# Editing a minibinder against a nucleotidyltransferase family protein

The target was a nucleotidyltransferase family protein from Hyphomonadaceae.

Target sequence: MTARAFSPEVKASLLFTHEVLGESKAPWWLYGSAGRALLDVPSIIVRDIDILLSSEDALRLSQRTGWRNDADGGTDRFRSEHFIRQAPYGIDIEFMAGMQVQKHGHWSDFSFQTSRVVDFEGRAFRVPDLSEYLNMLDVSIGRRTQNVSR

Starting minibinder: MDAVERRIEELKEEFGEEGASLILIPGYTLLIFKLEDRVERYLADHERGTVEPITFDEAMEILKKYDASQ

Predicted complex (target, then binder):
């Protein structure tokens, strides 16, 4: 019962994403629920497609496509230099680059340090380890609280 | 199976599905609810039949063990 992670819209969006990133010069990652669904994690509902790529490749992507950079300064914990959102098949594909996180008043660059390469319909996708994904989820919401234990 | 699934659905109803993320690994489901001002985290242990709050560090430890086994 594992193959149902992908609606037709998600499948089309993944293939489109791989196509438009085909000229990338640096590694890029598929993270979030779509990345986990490709690693055969059953019953994940994929709501959007999340891509982390290099700032140079994001700039080239914008130049090649005419797509606008909608980066808006992020939150007080998380921001990116580039943010491109497209939904050619009804779900969001979000391209982010130049991601930074703030800790203790200091901004630092965020990058994935791990890669698992997964084949989907003959196309290779790079997915980070789960621990890196958890770390990113922890910092990706706006104002994080230090006292959320229950 | 159904008790754990029922508790998960209750949590989704309480915190909303819009900010919910699920990380599934064998035997566990890590539930992450991103709210406006905080993150709520739960671990569903499918073998024990429990769904309990979990800290970020505990969740990270579980995921690092799983990552290392792959």
């Amino acid at each position: 019962m594992t193959a149902r992670a992908f609606s037709p819209e998600v499948k089309a969006s993944l293939l489109f994403t791989h196509e438009v990133l085909g000229e990338s010069k640096a590694p890029w990652w598929l993270y979030g629920s779509a990345g986990r669904a490709l690693l055969d994690v059953p019953s994940i509902i994929v709501r959007d497609i999340d891509i982390l790529l290099s700032s140079e490749d994001a700039l080239r992507l914008s130049q090649r496509t005419g797509w606008r950079n909608d980066a808006d300064g992020g939150t007080d914990r998380f921001r990116s230099e580039h943010f491109i959102r497209q939904a050619p098949y009804g779900i969001d594909i979000e391209f982010m680059a130049g991601m930074q996180v703030q800790k203790h008043g200091h901004w630092s660059d965020f990058s994935f340090q791990t890669s698992r390469v997964v084949d989907f319909e003959g196309r290779a996708f790079r997915v980070p380890d789960l621990s890196e994904y958890l770390n990113m989820l922890d910092v990706s919401i706006g104002r994080r609280t230090q006292n959320v234990s229950r | 199976m159904d008790a754990v699934e029922r508790r998960i659905e209750e949590l989704k109803e309480e915190f909303g599905e819009e900010g919910a993320s699920l990380i599934l690994i064998p035997g566990y489901t890590l539930l992450i609810f991103k709210l406006e001002d905080r993150v709520e985290r739960y671990l569903a242990d499918h073998e024990r039949g429990t769904v309990e709050p979990i800290t970020f560090d505990e969740a990270m430890e579980i995921l690092k063990k799983y990552d290392a086994s792959q």

Every structure and binding outcome here came from prediction, and none was measured.

## The second helix and the periphery

Round 1 made the binder replacement D67->M in the second helix. D67 had formed a salt bridge with target R116 and hydrogen bonds to the backbone of L130 and S131 and the S131 side chain. The variant was predicted to bind far less strongly than the starting design, which remained the working design. It could not be placed reliably on the target. The aspartate probably capped the exposed backbone amides at the start of a target helix, which methionine cannot do.

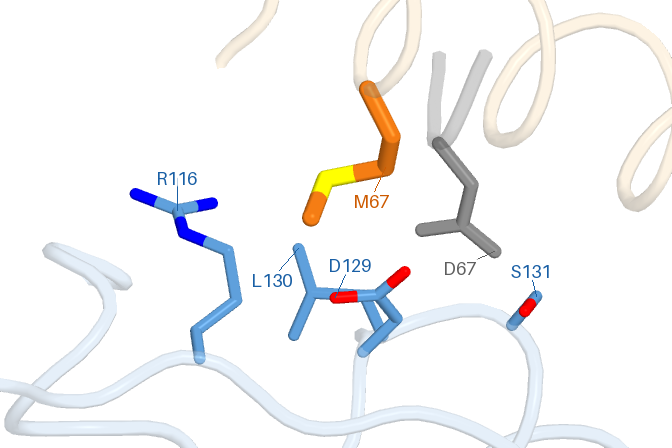
D67->M beside target R116, D129, L130 and S131, with the old side chain gray, the new one orange and target residues blue. These views use one predicted model apiece and draw its polar contacts as dashes; the discussion ignores those that don't recur across predictions.

Round 2 tried D37->Y in a binder loop, where the aspartate had only grazed target R144 and T145. When it was introduced, predicted binding held steady, and D37 stayed. The binder shifted, but the tyrosine found no lasting partner, suggesting that this loop offered little for an aromatic ring to rest against.

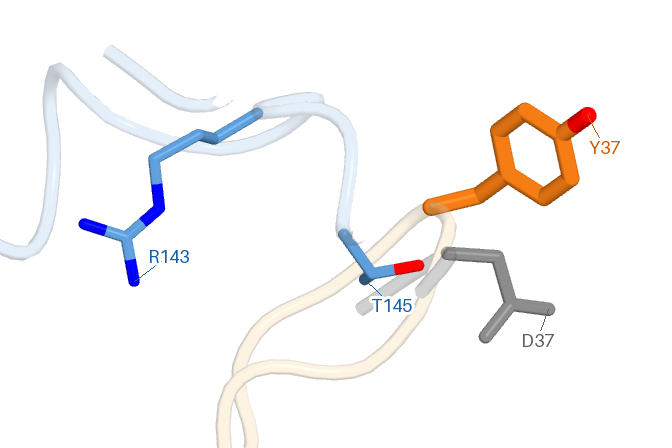
D37->Y with target R143 and T145.

Round 3 tested F15->D in the binder's first helix, at a position with no consistent target contact. In terms of computed binding, it was neither a gain nor a loss, and it was set aside. D15 was equally unengaged, although the binder moved and its Q70 left target R116. The position apparently mattered little to the interface.

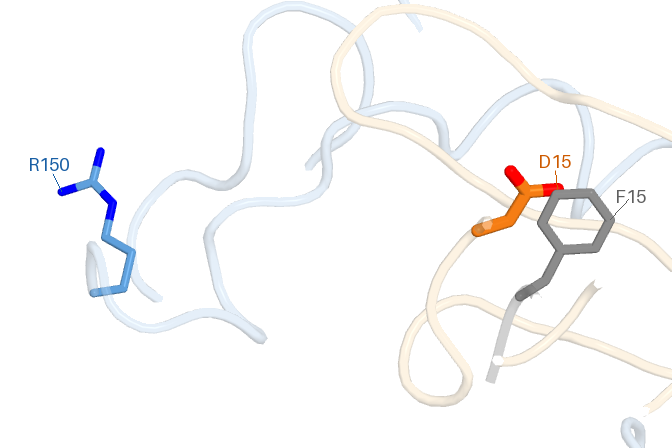
F15->D with target R150.

## Facing target L134 and L137

Round 4 placed L30->S in the binder's second strand, where the leucine had lightly touched target L134. The variant seemed, by prediction, to bind less strongly than the working design and was dropped. No dependable bound arrangement emerged. So faint a contact hardly explained the loss; the leucine may instead have supported the binder's own hydrophobic core.

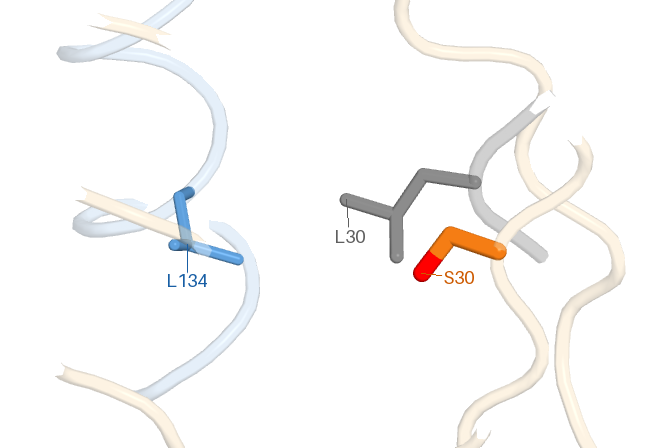
L30->S with target L134.

Round 5 made F56->T in the binder's second helix, replacing a ring that lay against target L134 and D138. With this replacement, modelled binding declined steeply, so F56 was retained. The binder's placement became uncertain. Threonine was probably too short to span the gap to the target, and its beta-branched shape also tends to suit helices poorly.

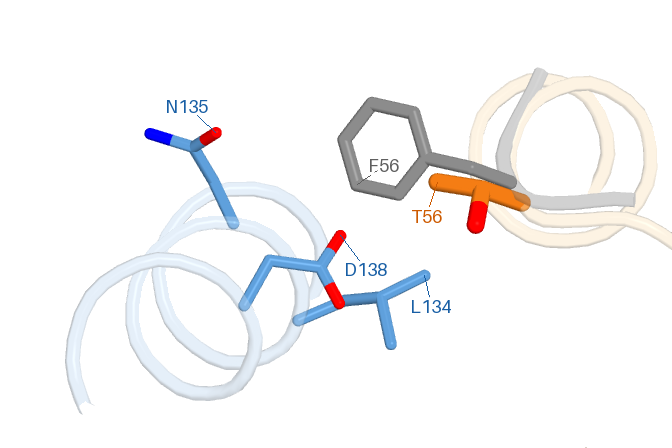
F56->T with target L134, N135 and D138.

Round 6 tried I32->L in the binder's second strand, where isoleucine had just brushed target L134 and L137. For predicted binding this was an improvement, and the variant became the working design. L32 packed against target Y133, L134 and L137, and the binder repositioned. Its S21 gained a hydrogen bond to target Y133, and its L24 and K34 reached target P42 and L137, while its I23, M60 and Q70 gave up some packing. Leucine's different branching may have seated this particular sequence better on the hydrophobic patch.

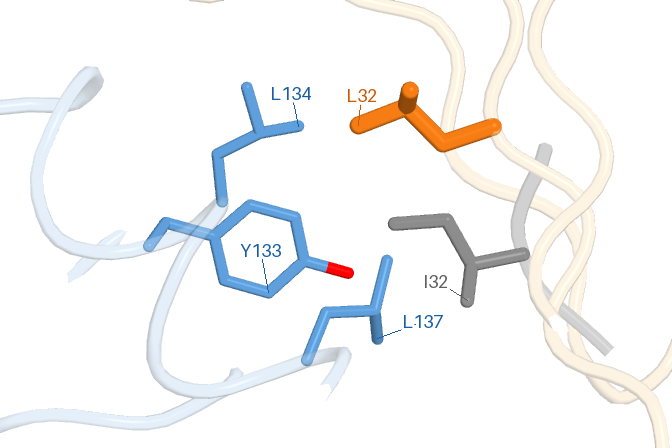
I32->L with target Y133, L134 and L137.

## Along the target helix and its polar ends

Round 7 combined K34->I and D67->K. Binder K34 had rested on target L137 and hydrogen-bonded to S140, while binder D67 still held the backbone of target L130 and S131. The pair appeared in the prediction to bind far less strongly than the working design and was discarded. No trustworthy complex was obtained. Losing the helix cap was a plausible cause, given round 1, but isoleucine also removed a hydrogen-bonding group, and the effects could not be separated.

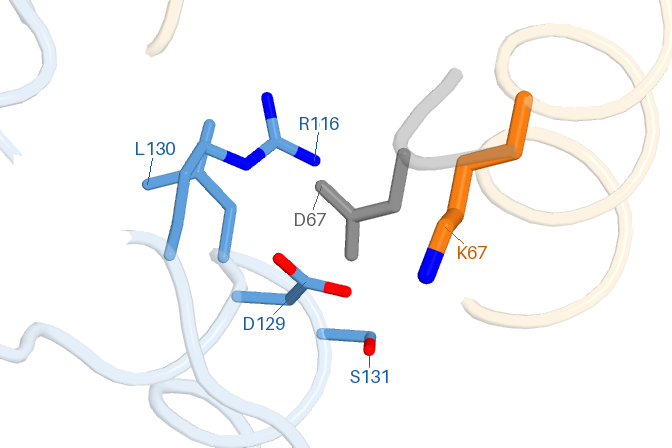
D67->K, with the variant laid onto the earlier design's pose, beside target R116, D129, L130 and S131.

Round 8 made K34->Q alone, again replacing the binder lysine that touched target L137 and S140. Once it was introduced, computed binding declined, and the working design kept K34. Glutamine preserved both the packing on L137 and the hydrogen bond to S140, and binder Q70 returned to target R116. These contacts did not explain the decline.

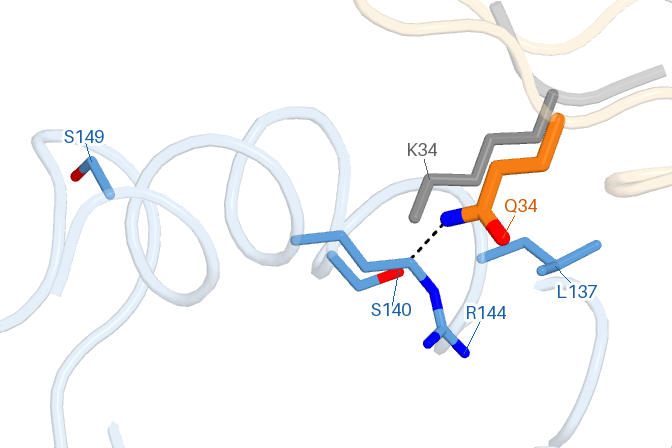
K34->Q with target L137, S140, R144 and S149.

Round 9 paired S21->E with M60->R. In the binder's first strand, S21 had hydrogen-bonded to target R36 and Y133; in its second helix, M60 had lain against target S131 and L134. In predicted binding, the pair was a large step backward and was not kept. E21 formed a salt bridge with R36 and stayed against Y133 without the hydrogen bond, while R60 scarcely reached methionine's former partners. Lost hydrophobic packing may have outweighed the new salt bridge, though neither replacement was tested alone.

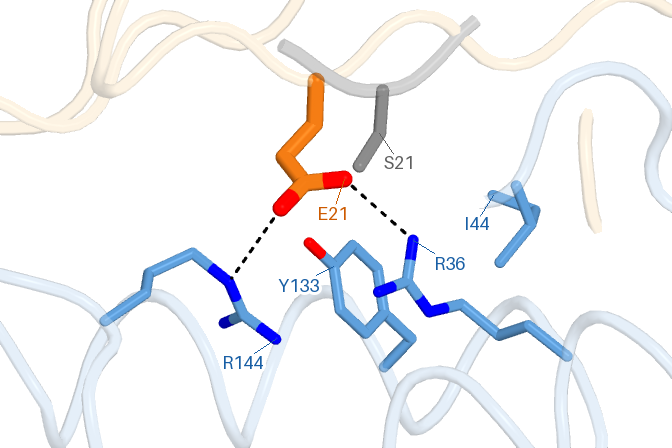
S21->E with target R36, I44, Y133 and R144.

Round 10 joined K34->Q to L63->V. Binder K34 had contacted target L137 and S140, and binder L63 had sat against target L130, S131 and L134. This variant was predicted to bind more strongly than the working design, and both replacements were carried forward. V63 kept leucine's partners, while Q34 hydrogen-bonded to S140 and the L137 backbone. Binder E18 and I23 gained packing on target R47 and L130, respectively. Since K34->Q alone had lost ground, valine evidently made the difference, at least alongside Q34, perhaps because a smaller side chain let the surfaces settle closer.

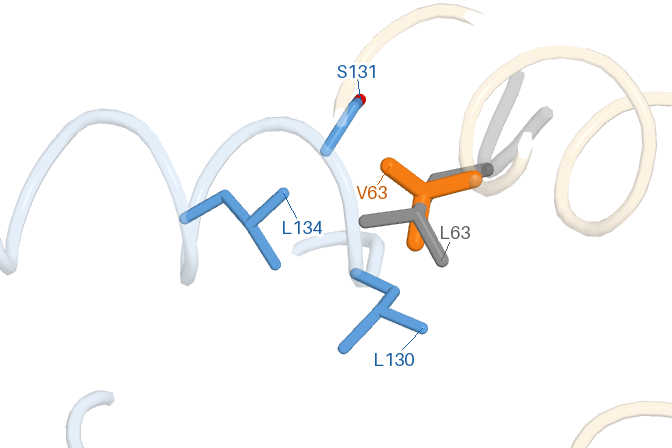
L63->V with target L130, S131 and L134.

## The binder's sheet and its neighbours

Round 11 made L22->Q in the binder's first strand, where leucine had skimmed target P42, S43 and I44. With glutamine introduced, predicted binding declined, so L22 stayed. Q22 made no persistent contact, binder E18 lost its packing and salt bridge with target R47, and binder S21 lost its hydrogen bond to target Y133. The leucine may have helped hold this edge of the binder in position for its neighbours.

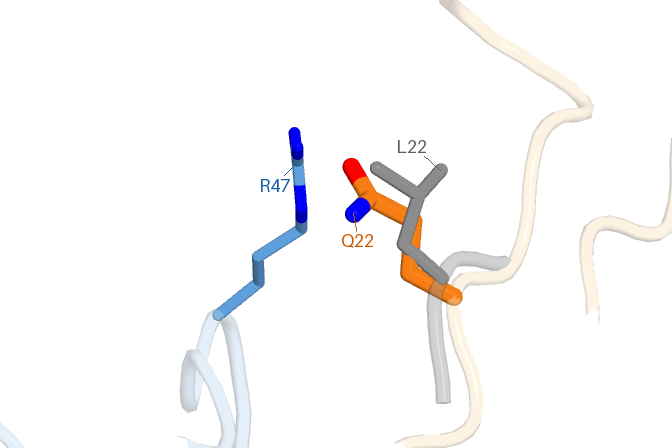
L22->Q with target R47, the old binder laid onto the new pose.

Round 12 tested L32->V with Q34->P. Binder L32 had packed against target Y133, L134 and L137, and binder Q34 had hydrogen-bonded to target L137 and S140. In modelled binding, the combination was a step backward and was rejected. V32 reached only L137, P34 merely grazed target R144, and binder V39 lost its contact with L137. Valine may have been too short for the patch, while proline could not supply glutamine's hydrogen bonds; this round alone could not separate the two.

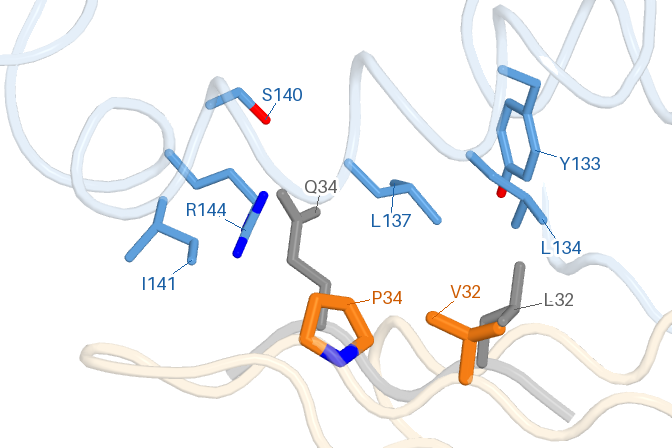
L32->V and Q34->P with target Y133, L134, L137, S140, I141 and R144.

Round 13 tried F56->R in the binder's second helix, where the ring by then rested on target D138. The variant seemed, computationally, to bind about as strongly as the working design, which kept F56. Arginine formed a salt bridge with D138 and a hydrogen bond to target N135. Unlike threonine, it apparently had the reach to trade the ring's packing for polar contacts of similar value.

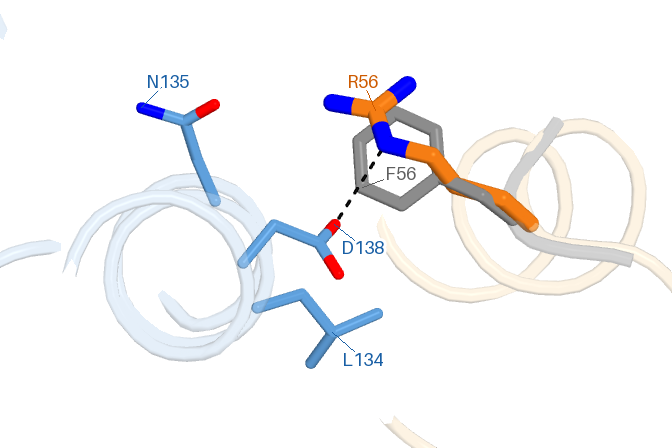
F56->R with target L134, N135 and D138.

Round 14 made Q34->P alone, replacing the binder glutamine bonded to target S140 and the L137 backbone. When it was introduced, expected binding held steady, and Q34 remained. Proline again only brushed target R144, so those hydrogen bonds appeared dispensable here. This pointed to L32->V as the source of the loss in round 12, at least in the presence of P34.

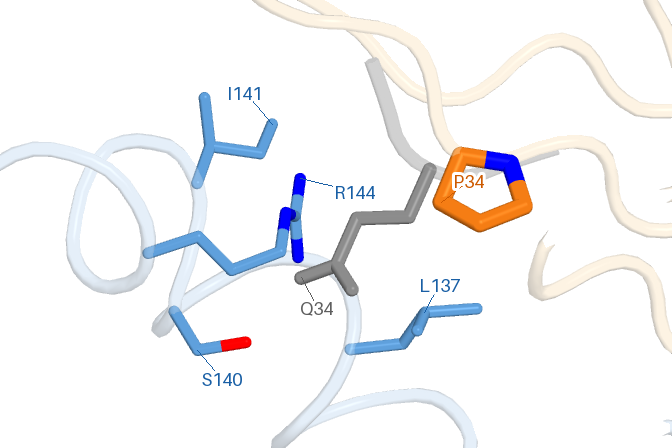
Q34->P with target L137, S140, I141 and R144.

Round 15 made L32->I, restoring the binder's original residue where leucine had touched target Y133, L134 and L137. In terms of predicted binding, it improved on the working design and was adopted. I32 packed against L134 and L137, and binder L24 gained contacts with target V41 and I44. Binder E17 took over the salt bridge to target R47 from E18, while binder V39 left L137. The preference seen in round 6 had reversed, presumably because Q34 and V63 had changed which shape fitted best.

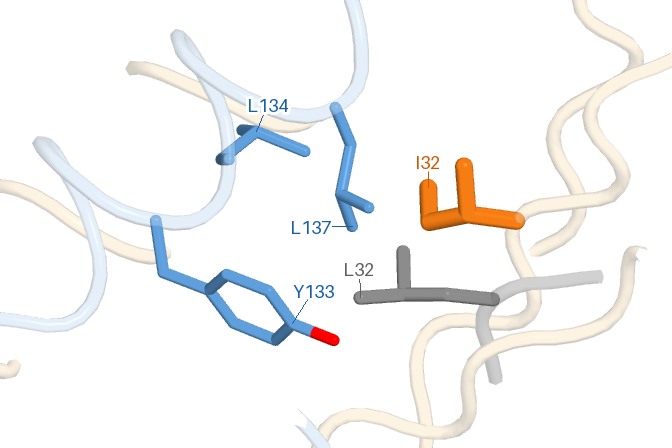
L32->I with target Y133, L134 and L137.

## A binder loop and the tail

Round 16 combined G19->N and Q70->H. Binder G19, in a loop, had no regular target partner, while the terminal Q70 had leaned on target R116. The variant was predicted to bind more strongly than the working design, and both replacements were kept. N19 also lacked a lasting contact, and H70 made a backbone hydrogen bond to R116. A better-anchored tail or a less flexible loop could have helped, but neither replacement was isolated.

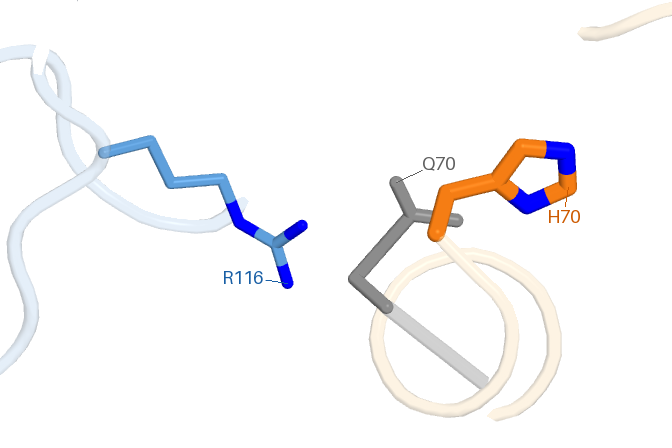
Q70->H with target R116.

## The interface as a whole

The design from round 16 was the best overall, with a confidently modelled interface and far better predicted binding than the start. It carried G19->N, K34->Q, L63->V and Q70->H.

Final minibinder: MDAVERRIEELKEEFGEENASLILIPGYTLLIFQLEDRVERYLADHERGTVEPITFDEAMEIVKKYDASH

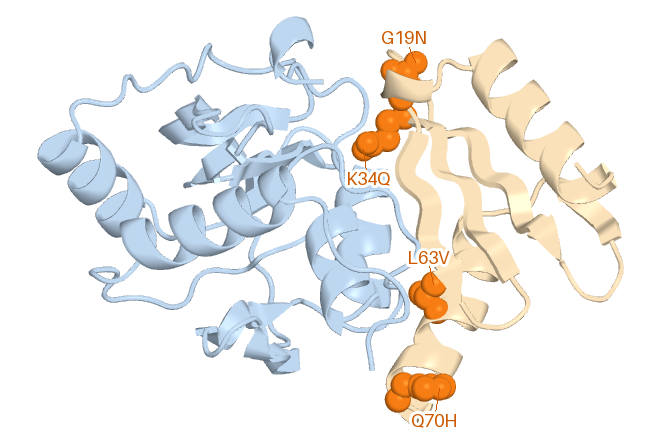
The final complex, with the target pale blue, the binder pale orange and side chains that differ from the start as orange spheres.

The predictions favored a hydrophobic face against target L130, Y133, L134 and L137, supplied largely by binder I23, I25, I32, F56, M60, V63 and Y66. Binder position 32 suited isoleucine or leucine, depending on the surrounding sequence, and position 63 suited valine alongside Q34. Position 56 appeared to need reach, from either phenylalanine or arginine.

Around that face, the predictions favored aspartate at binder position 67 to cap the target helix at L130 and S131. Binder E17 and R41 added salt bridges to target R47 and D138, though neither was varied. Binder Q34 bonded to the helix's far end, where proline was also tolerated.

For predicted binding, the binder changes to avoid were removing the D67 cap, putting short side chains at 56 or probably 32, making L22 or L30 polar despite their faint target contacts, and introducing E21 and R60 together.